The target was an ESAT-6-like protein from Lachnospiraceae. Its site was a long, mostly helical surface, with aliphatic, methionine and aromatic side chains interspersed among polar and charged ones.

Target sequence: MSDMNLKVTPAELEAKAADFKSVMTQTKSLTDDMMNDVTGLSSSWTGDASASYINKFRKLQTDMDTMGRMINEHVNNLAELAKEYTTTEKKNAAATESLAANIIS

Starting binder sequence: MSKLSKKEKLKKKIKEIKELEKDAEKVKELLDEIKEIIEEISKKKHSPKEYKILEKLKKHWYKAKELIEEIKNN

Folding the sequences together gives this model.
């Protein structure tokens, strides 16, 4: 229950959301690369080439697409909230906190 | 427009970060399932060209696993 602290600033939330999006986007791209790899293997298989392996990689690809859309929506919502808080906190305070948030990782 | 206070909006967004962490755990599980499939493919006989493709597949899997493991709870 208490793993999440409320001392996190909106700027820190935005930075974390952007990092999460970057990791998930790269992971999705690697999933597409894996699908290309396994498809290349199946084109060389004779007789017993297994469509079931292709289907499982396709399932991963589809699930990653679905999760990627959900994650992008959450990340975009967090970015908008962080901008609202930054505007309200005035520019001098926001600039100081933005520097602090950039060094927290 | 602003039916929620700024504090309530922030608490809601912290909860959404927790949901992102859950999504990352699901991807880790999917990658583990894919590792089992890669092992099954590796047991089969392959030509030299196919072994090169299999090496790429394993490399991509390891990169994906490393990336998703970088997501940590805060």
């Amino acid at each position: 229950m208490s793993d999440m602290n409320l001392k996190v600033t909106p700027a820190e939330l935005e930075a974390k959301a952007a990092d999460f999006k970057s990791v998930m986007t790269q992971t999705k791209s690697l999933t597409d690369d894996m699908m290309n790899d396994v498809t290349g293997l199946s084109s060389s298989w004779t007789g017993d080439a297994s469509a079931s392996y292709i289907n499982k990689f396709r399932k991963l690809q589809t699930d990653m697409d679905t999760m990627g859309r959900m994650i992008n929506e959450h990340v975009n919502n967090l970015a908008e909230l962080a901008k609202e808080y930054t505007t309200t906190e005035k520019k001098n305070a926001a600039a100081t906190e933005s520097l602090a948030a950039n060094i927290i990782s | 427009m602003s039916k929620l206070s700024k504090k309530e909006k922030l608490k809601k967004k912290i909860k959404e970060i927790k949901e992102l962490e859950k999504d990352a755990e699901k991807v880790k599980e999917l990658l583990d399932e894919i590792k089992e499939i890669i092992e099954e493919i590796s047991k089969k006989k392959h030509s030299p060209k196919e072994y090169k493709i299999l090496e790429k597949l394993k490399k991509h899997w390891y990169k994906a696993k490393e990336l998703i493991e970088e997501i940590k709870n805060n």

The starting design was a 74-residue minibinder that met the target with two helices and the loop between them. All structures here were predictions, and all outcomes were computed from their interfaces rather than measured. Each trial was made from, and compared with, the best design so far, called the reference.

Trial 1 introduced I71Q, and the modelled interface improved greatly. In binder helix 2, isoleucine had rested against target Phe20 and Val23, whereas glutamine kept only Phe20. Binder Leu57 also lost touch with target Phe57. These losses did not explain so large a gain. The design became the reference.

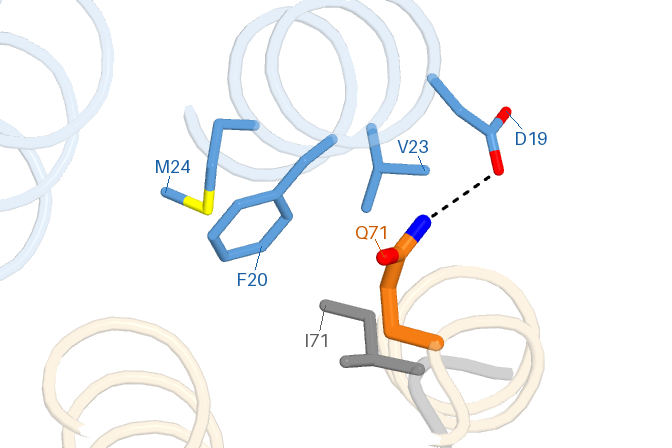
I71Q, with the old side chain in gray, the new one in orange, and target Asp19, Phe20, Val23 and Met24 in blue. Each close-up shows one of several predicted models, with close polar atoms joined by dashes; a bond that most other predictions lack is treated as absent in the text.

In trial 2, I68L was predicted to impair binding and was dropped. The helix 2 isoleucine had sat against target Thr27, but leucine only grazed Thr27 and Met24. The binder shifted, and its Glu16 lost a hydrogen bond to target Asn77. Moving a side-chain branch may have been enough to disturb the fit.

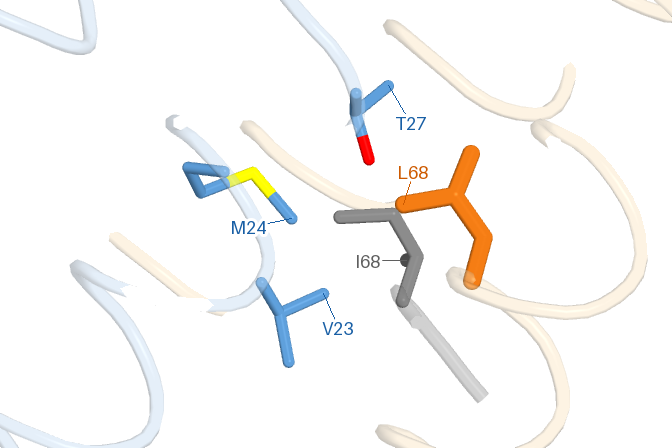
I68L beside target Val23, Met24 and Thr27.

Trial 3, K56P, was predicted to be strongly deleterious and was discarded. The lysine had hardly reached target Asp37, yet with proline the binder could not be placed reliably. Proline lacks the backbone amide hydrogen that helices rely on, so disruption of helix 2 was the likely cause.

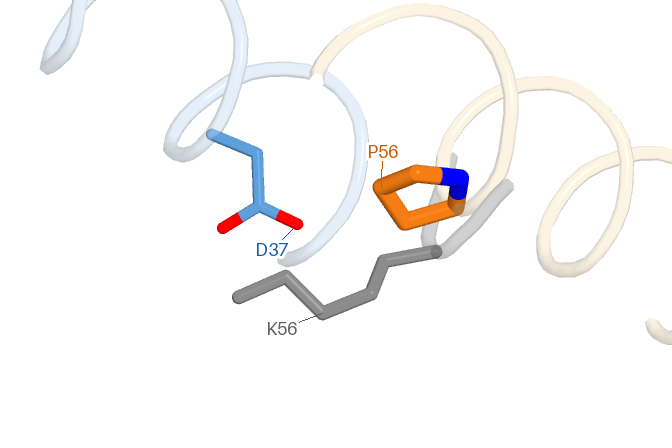
K56P near target Asp37.

With I17L in trial 4, the modelled interface was essentially unchanged, and the reference stood. Either isomer in helix 1 lay against target Leu13 and Leu78, suggesting that this nonpolar patch accepted both shapes.

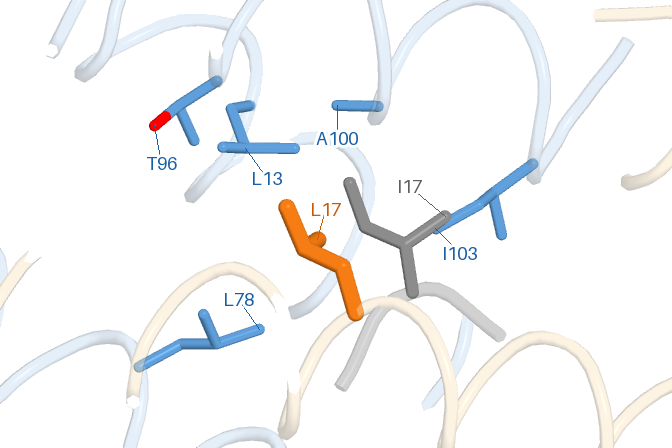
I17L among target residues including Leu13 and Leu78.

Trial 5 tested L57M, and the modelled interface deteriorated. The helix 2 leucine had contacted target Met34, Asp37 and Val38, with a backbone hydrogen bond to Asp37. Methionine added target Phe57 but lacked that bond. Its longer, more flexible chain may have fitted less well, and leucine stayed.

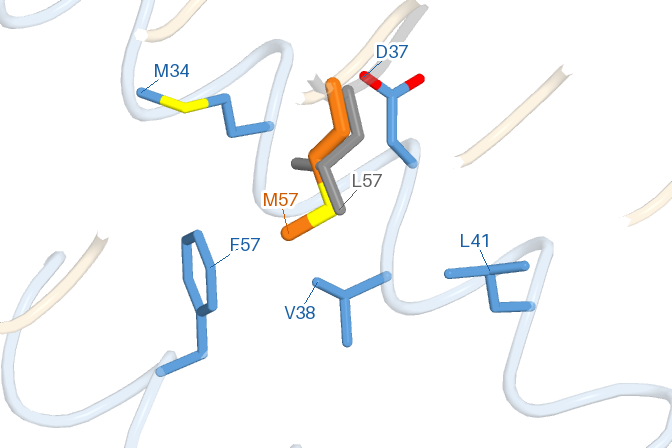
L57M with target Met34, Asp37, Val38, Leu41 and Phe57.

E50Q, in trial 6, was predicted to be neutral and was not kept. Like glutamate, glutamine near the start of helix 2 touched target Leu41 and hydrogen-bonded to Ser44, and it added a bond to the Leu41 backbone. The negative charge therefore seemed dispensable.

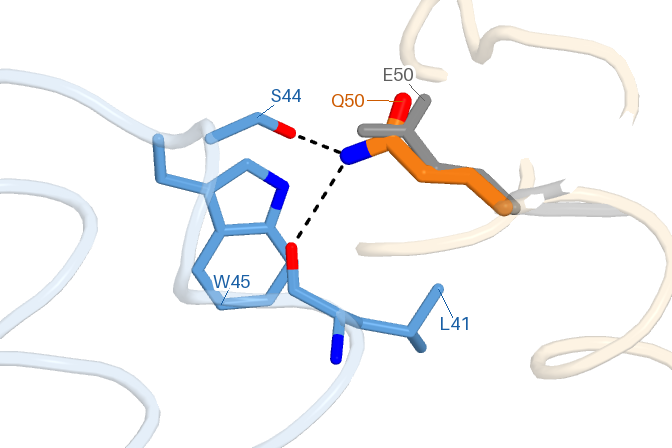
E50Q next to target Leu41, Ser44 and Trp45.

In trial 7, Q71H was predicted to be deleterious, so glutamine remained. Histidine reached target Val23 as well as Phe20, but binder Glu16 lost its hydrogen bond to target Asn77, and binder Glu19 left target His74. Those losses on helix 1 may have outweighed the local gain.

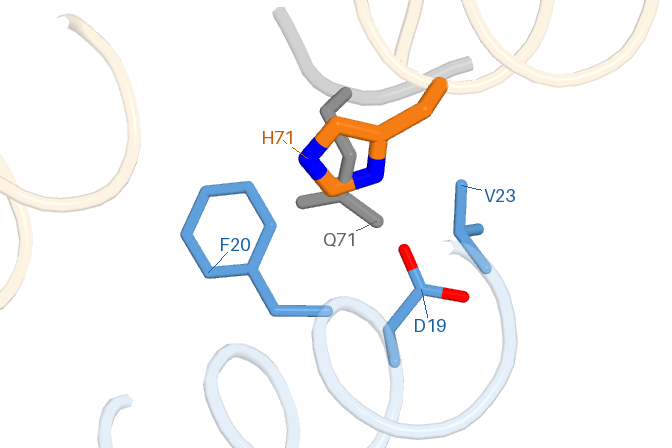
Q71H alongside target Asp19, Phe20 and Val23.

Trial 8 combined D23P+I38V+E50A and was predicted to impair binding severely. Binder Asp23 had contacted target Met67 and Ile71, binder Ile38 had brushed target Phe57, and binder Glu50 had bonded to target Ser44. The variant gave no trustworthy bound arrangement and was discarded. Proline within helix 1 was a plausible cause, although it was not tested alone.

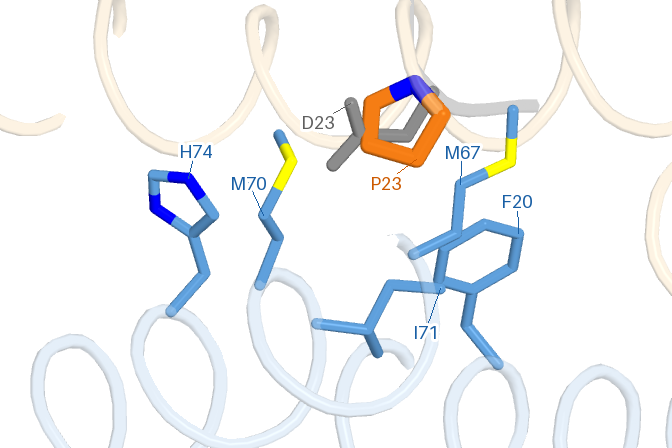
D23P with target Phe20, Met67, Met70, Ile71 and His74.

Under K13Q+I37V+L57F in trial 9, the modelled interface deteriorated, and nothing was kept. In helix 1, Gln13 added target Leu13 and Leu78 to the lysine's Leu81 contact, and binder Val37 retained the isoleucine's partners. Phenylalanine at binder position 57, like methionine earlier, reached target Phe57 and lost the backbone bond to Asp37. The parallel was suggestive but did not isolate a cause.

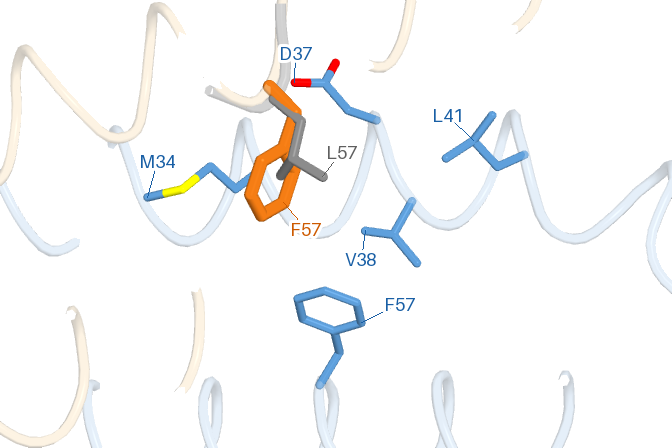
L57F amid target Met34, Asp37, Val38, Leu41 and Phe57.

Trial 10, L57T, was predicted to be deleterious, leaving the reference in place. Threonine traded the backbone bond for another hydrogen bond to target Asp37 and still touched Met34, but it no longer reached Val38. Taken with the earlier substitutions, this suggested that leucine's particular size and shape suited the position.

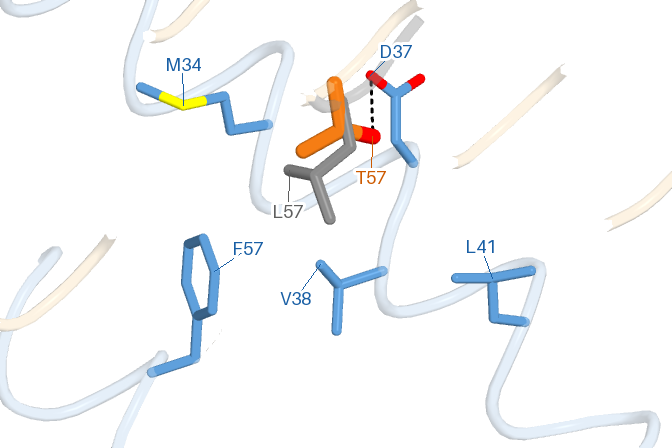
L57T facing target Met34, Asp37, Val38, Leu41 and Phe57.

In trial 11, K44Y was predicted to improve binding. Lysine in the binder loop had contacted only target Tyr53, while tyrosine also reached Trp45 and Ala49. Binder His46 and Glu50 gained contact with target Trp45, the glutamate bonding to its backbone. A broad ring probably covered this aromatic patch better than a flexible, charged chain. The new reference carried I71Q+K44Y.

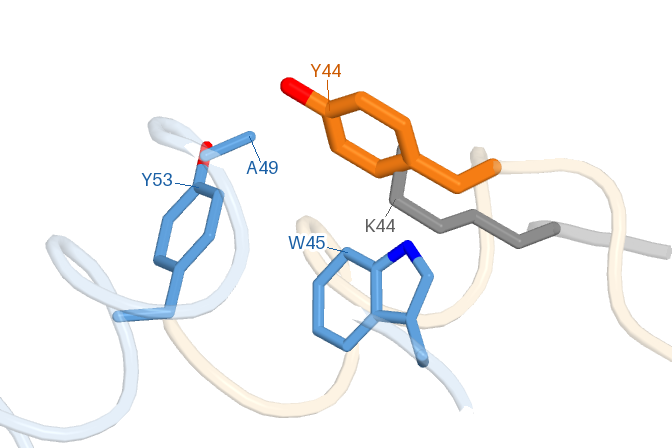
K44Y with target Trp45, Ala49 and Tyr53.

Trial 12 made L30Y+K56S+K72V, and the modelled interface deteriorated. In helix 1, Leu30 had touched target Asp63 and Met64; tyrosine met Thr31, Leu60, Met64 and Met67 and hydrogen-bonded to Gln61. Binder Ser56 bonded to target Asp37, and position 72 had no lasting contact either way. Elsewhere, the bond from binder Glu16 to target Asn77 disappeared. The bulky ring may have unsettled the helix, but the changes were not separated, and all were dropped.

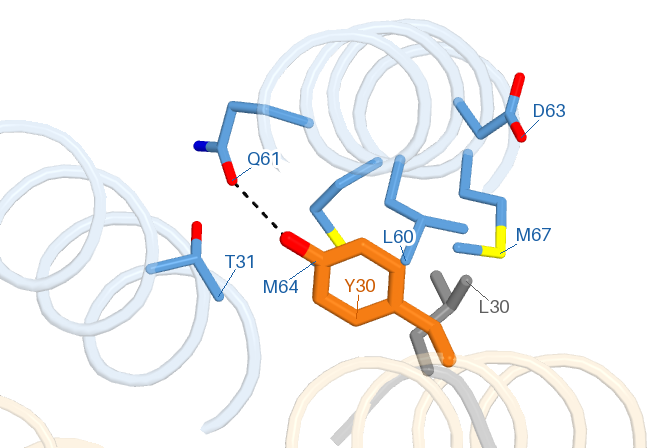
L30Y among target Thr31, Leu60, Gln61, Asp63, Met64 and Met67.

K13M+E16I+K56Q, in trial 13, was predicted to be beneficial. Binder Lys13 had contacted target Leu13, Leu81 and Tyr85; methionine gave up Tyr85 and added Pro10, Leu78 and Ala82. A turn along helix 1, Ile16 lay against target His74, Asn77 and Leu78 without glutamate's hydrogen bonds. Binder Gln56 gained a hydrogen bond to target Asp37, and binder Lys6 formed a salt bridge with target Glu89. Nonpolar side chains plausibly suited the leucine-rich patch better than charged ones, though no single change could be credited. All three joined the reference.

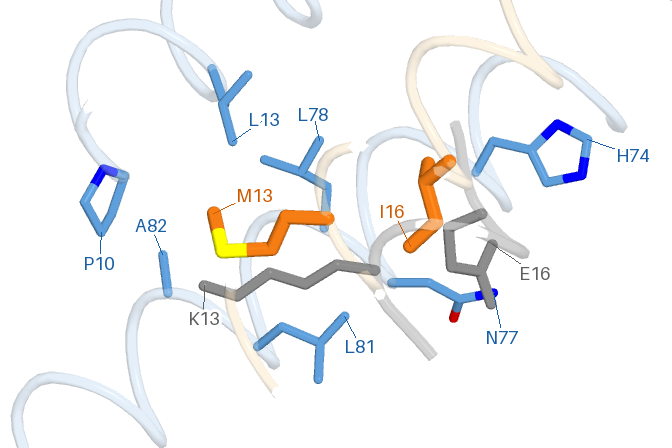
K13M+E16I with target Pro10, Leu13, His74, Asn77, Leu78, Leu81 and Ala82.

Trial 14, L10I+E19P+E21D, was predicted to impair binding and was set aside. Along helix 1, Ile10 lost the leucine's contact with target Pro10, the shorter Asp21 no longer reached target Phe20, and Pro19 settled against target His74. The salt bridge from binder Lys6 also vanished. Helix strain from proline, lost packing, or both could have been responsible.

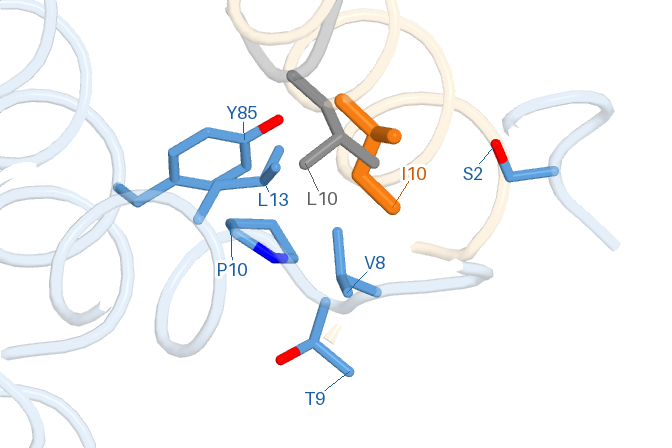
L10I near target Ser2, Val8, Thr9, Pro10, Leu13 and Tyr85.

In trial 15, K9G+I37V+H60K left the modelled interface about level, so the reference stood. Glycine in helix 1 removed the lysine's contacts with target Glu84, Tyr85 and Thr88, and binder Val37 fell short of target Leu60. In helix 2, Lys60 replaced histidine's hydrogen bond to target Asp37 with a salt bridge, while binder Gln56 lost that partner. The charge pair may have offset the losses, or each may have mattered little.

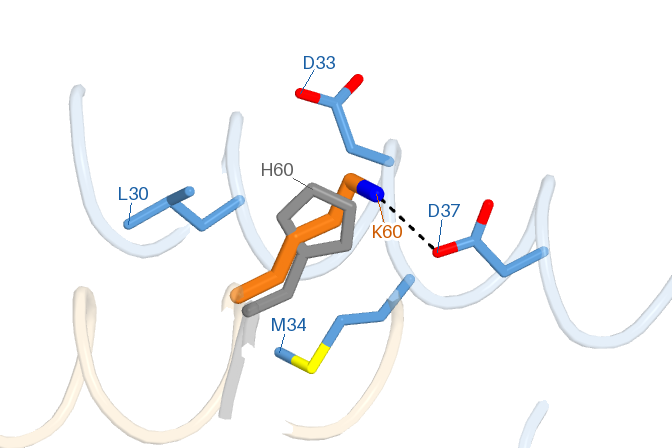
H60K beside target Leu30, Asp33, Met34 and Asp37.

Trial 16 tried I16Y, which was predicted to be neutral and was not adopted. Tyrosine kept isoleucine's contacts with target His74, Asn77 and Leu78, reached Leu81 and hydrogen-bonded to Asn77. There appeared to be room for a ring, but the extra contacts brought no evident advantage.

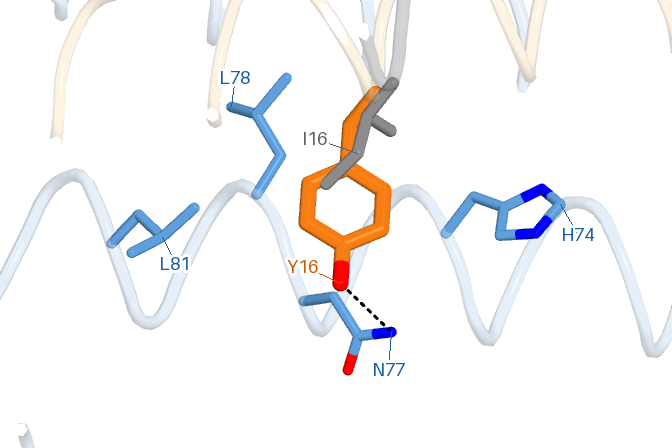
I16Y with target His74, Asn77, Leu78 and Leu81.

With V27I+I37Q+E50H in trial 17, the modelled interface deteriorated, and the changes were dropped. Ile27 in helix 1 kept valine's partners, target Met24, Met64 and Met67. Binder Gln37 lost target Tyr53 and Leu60, while binder His50 retained the bond to target Ser44 but not that to the Trp45 backbone. A polar amide in a largely nonpolar patch may have been costly, though its effect was not isolated.

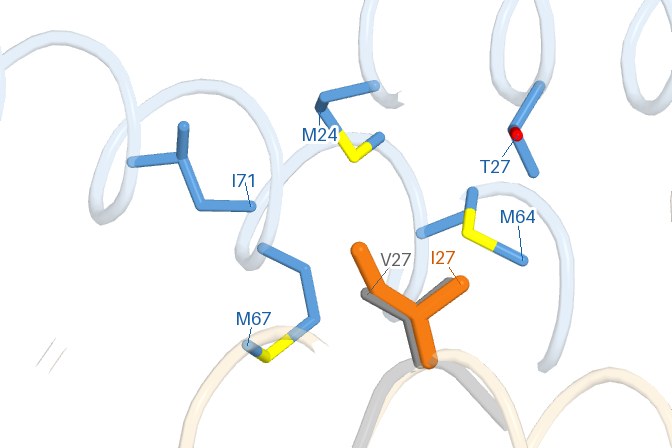
V27I among target Met24, Thr27, Met64, Met67 and Ile71.

L10T, in trial 18, was predicted to be neutral, and leucine was retained. Threonine lost target Pro10 and only skimmed Val8 and Leu13, while binder Lys9 lost its bond to target Thr88. These contacts near the start of helix 1 apparently contributed little.

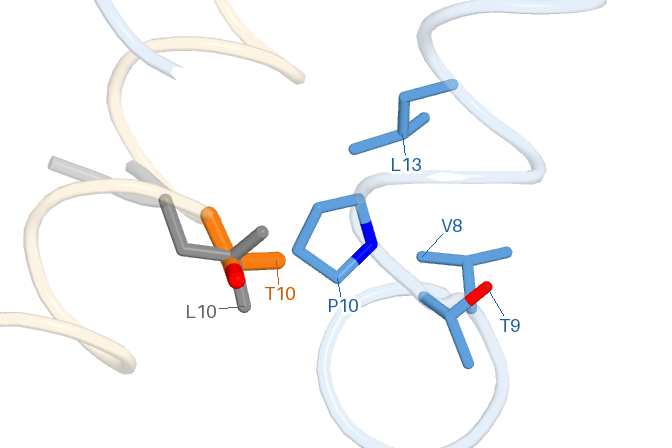
L10T next to target Val8, Thr9, Pro10 and Leu13.

Trial 19 combined H46Y+H60Q+Q71I, with no appreciable effect on the modelled interface, and the reference stayed. In the loop, Tyr46 added target Leu41 and Ser44 to histidine's Trp45 contact and hydrogen-bonded to Trp45. Binder Gln60 preserved the bond to target Asp37, and the restored Ile71 touched target Asp19, Phe20 and Val23. Reversing the first change thus carried no net cost here; the accompanying changes may have compensated, or glutamine may have mattered less in this background.

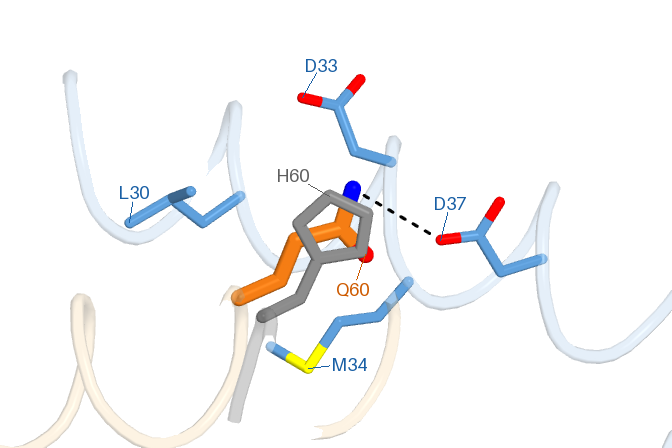
H60Q facing target Leu30, Asp33, Met34 and Asp37.

The best design overall came from trial 13 and carried K13M+E16I+K44Y+K56Q+I71Q. Its interface was modelled with confidence and was greatly improved over the start.

Final binder sequence: MSKLSKKEKLKKMIKIIKELEKDAEKVKELLDEIKEIIEEISKYKHSPKEYKILEQLKKHWYKAKELIEEQKNN

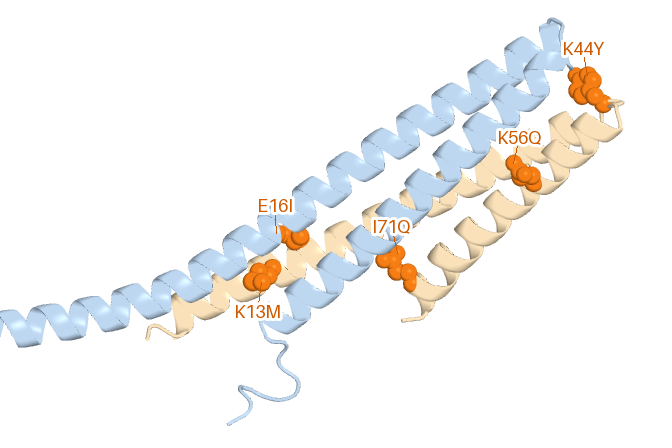
The whole final complex, with the target in pale blue, the binder in pale orange, and side chains that differ from the start as orange spheres.

The predictions favored a long nonpolar face on binder helix 1. Its Met13, Ile16 and Ile17 gathered around target Leu78, its Leu20 and Val27 covered target Phe20 and nearby methionines, and its Ile34, Ile37 and Ile41 met the aromatic patch of target Trp45, Tyr53 and Phe57. Several of these were never varied, so their role rested on contacts alone. Tyrosine at loop position 44 usefully extended this face, and position 16 tolerated tyrosine as position 17 did leucine.

On helix 2, the predictions favored leucine at 57 and were consistent with hydrogen-bonding side chains around it: glutamate or glutamine at 50 for target Ser44, and donors at 56 and 60 for target Asp37. Glutamine was preferred at 71 in single changes, for reasons the contacts left unclear. The models argued against proline within either helix, replacing binder Leu57 and swapping binder Ile68 for leucine. Less certainly, since they were tried only in combination, they also disfavored tyrosine at binder position 30 and glutamine at 37.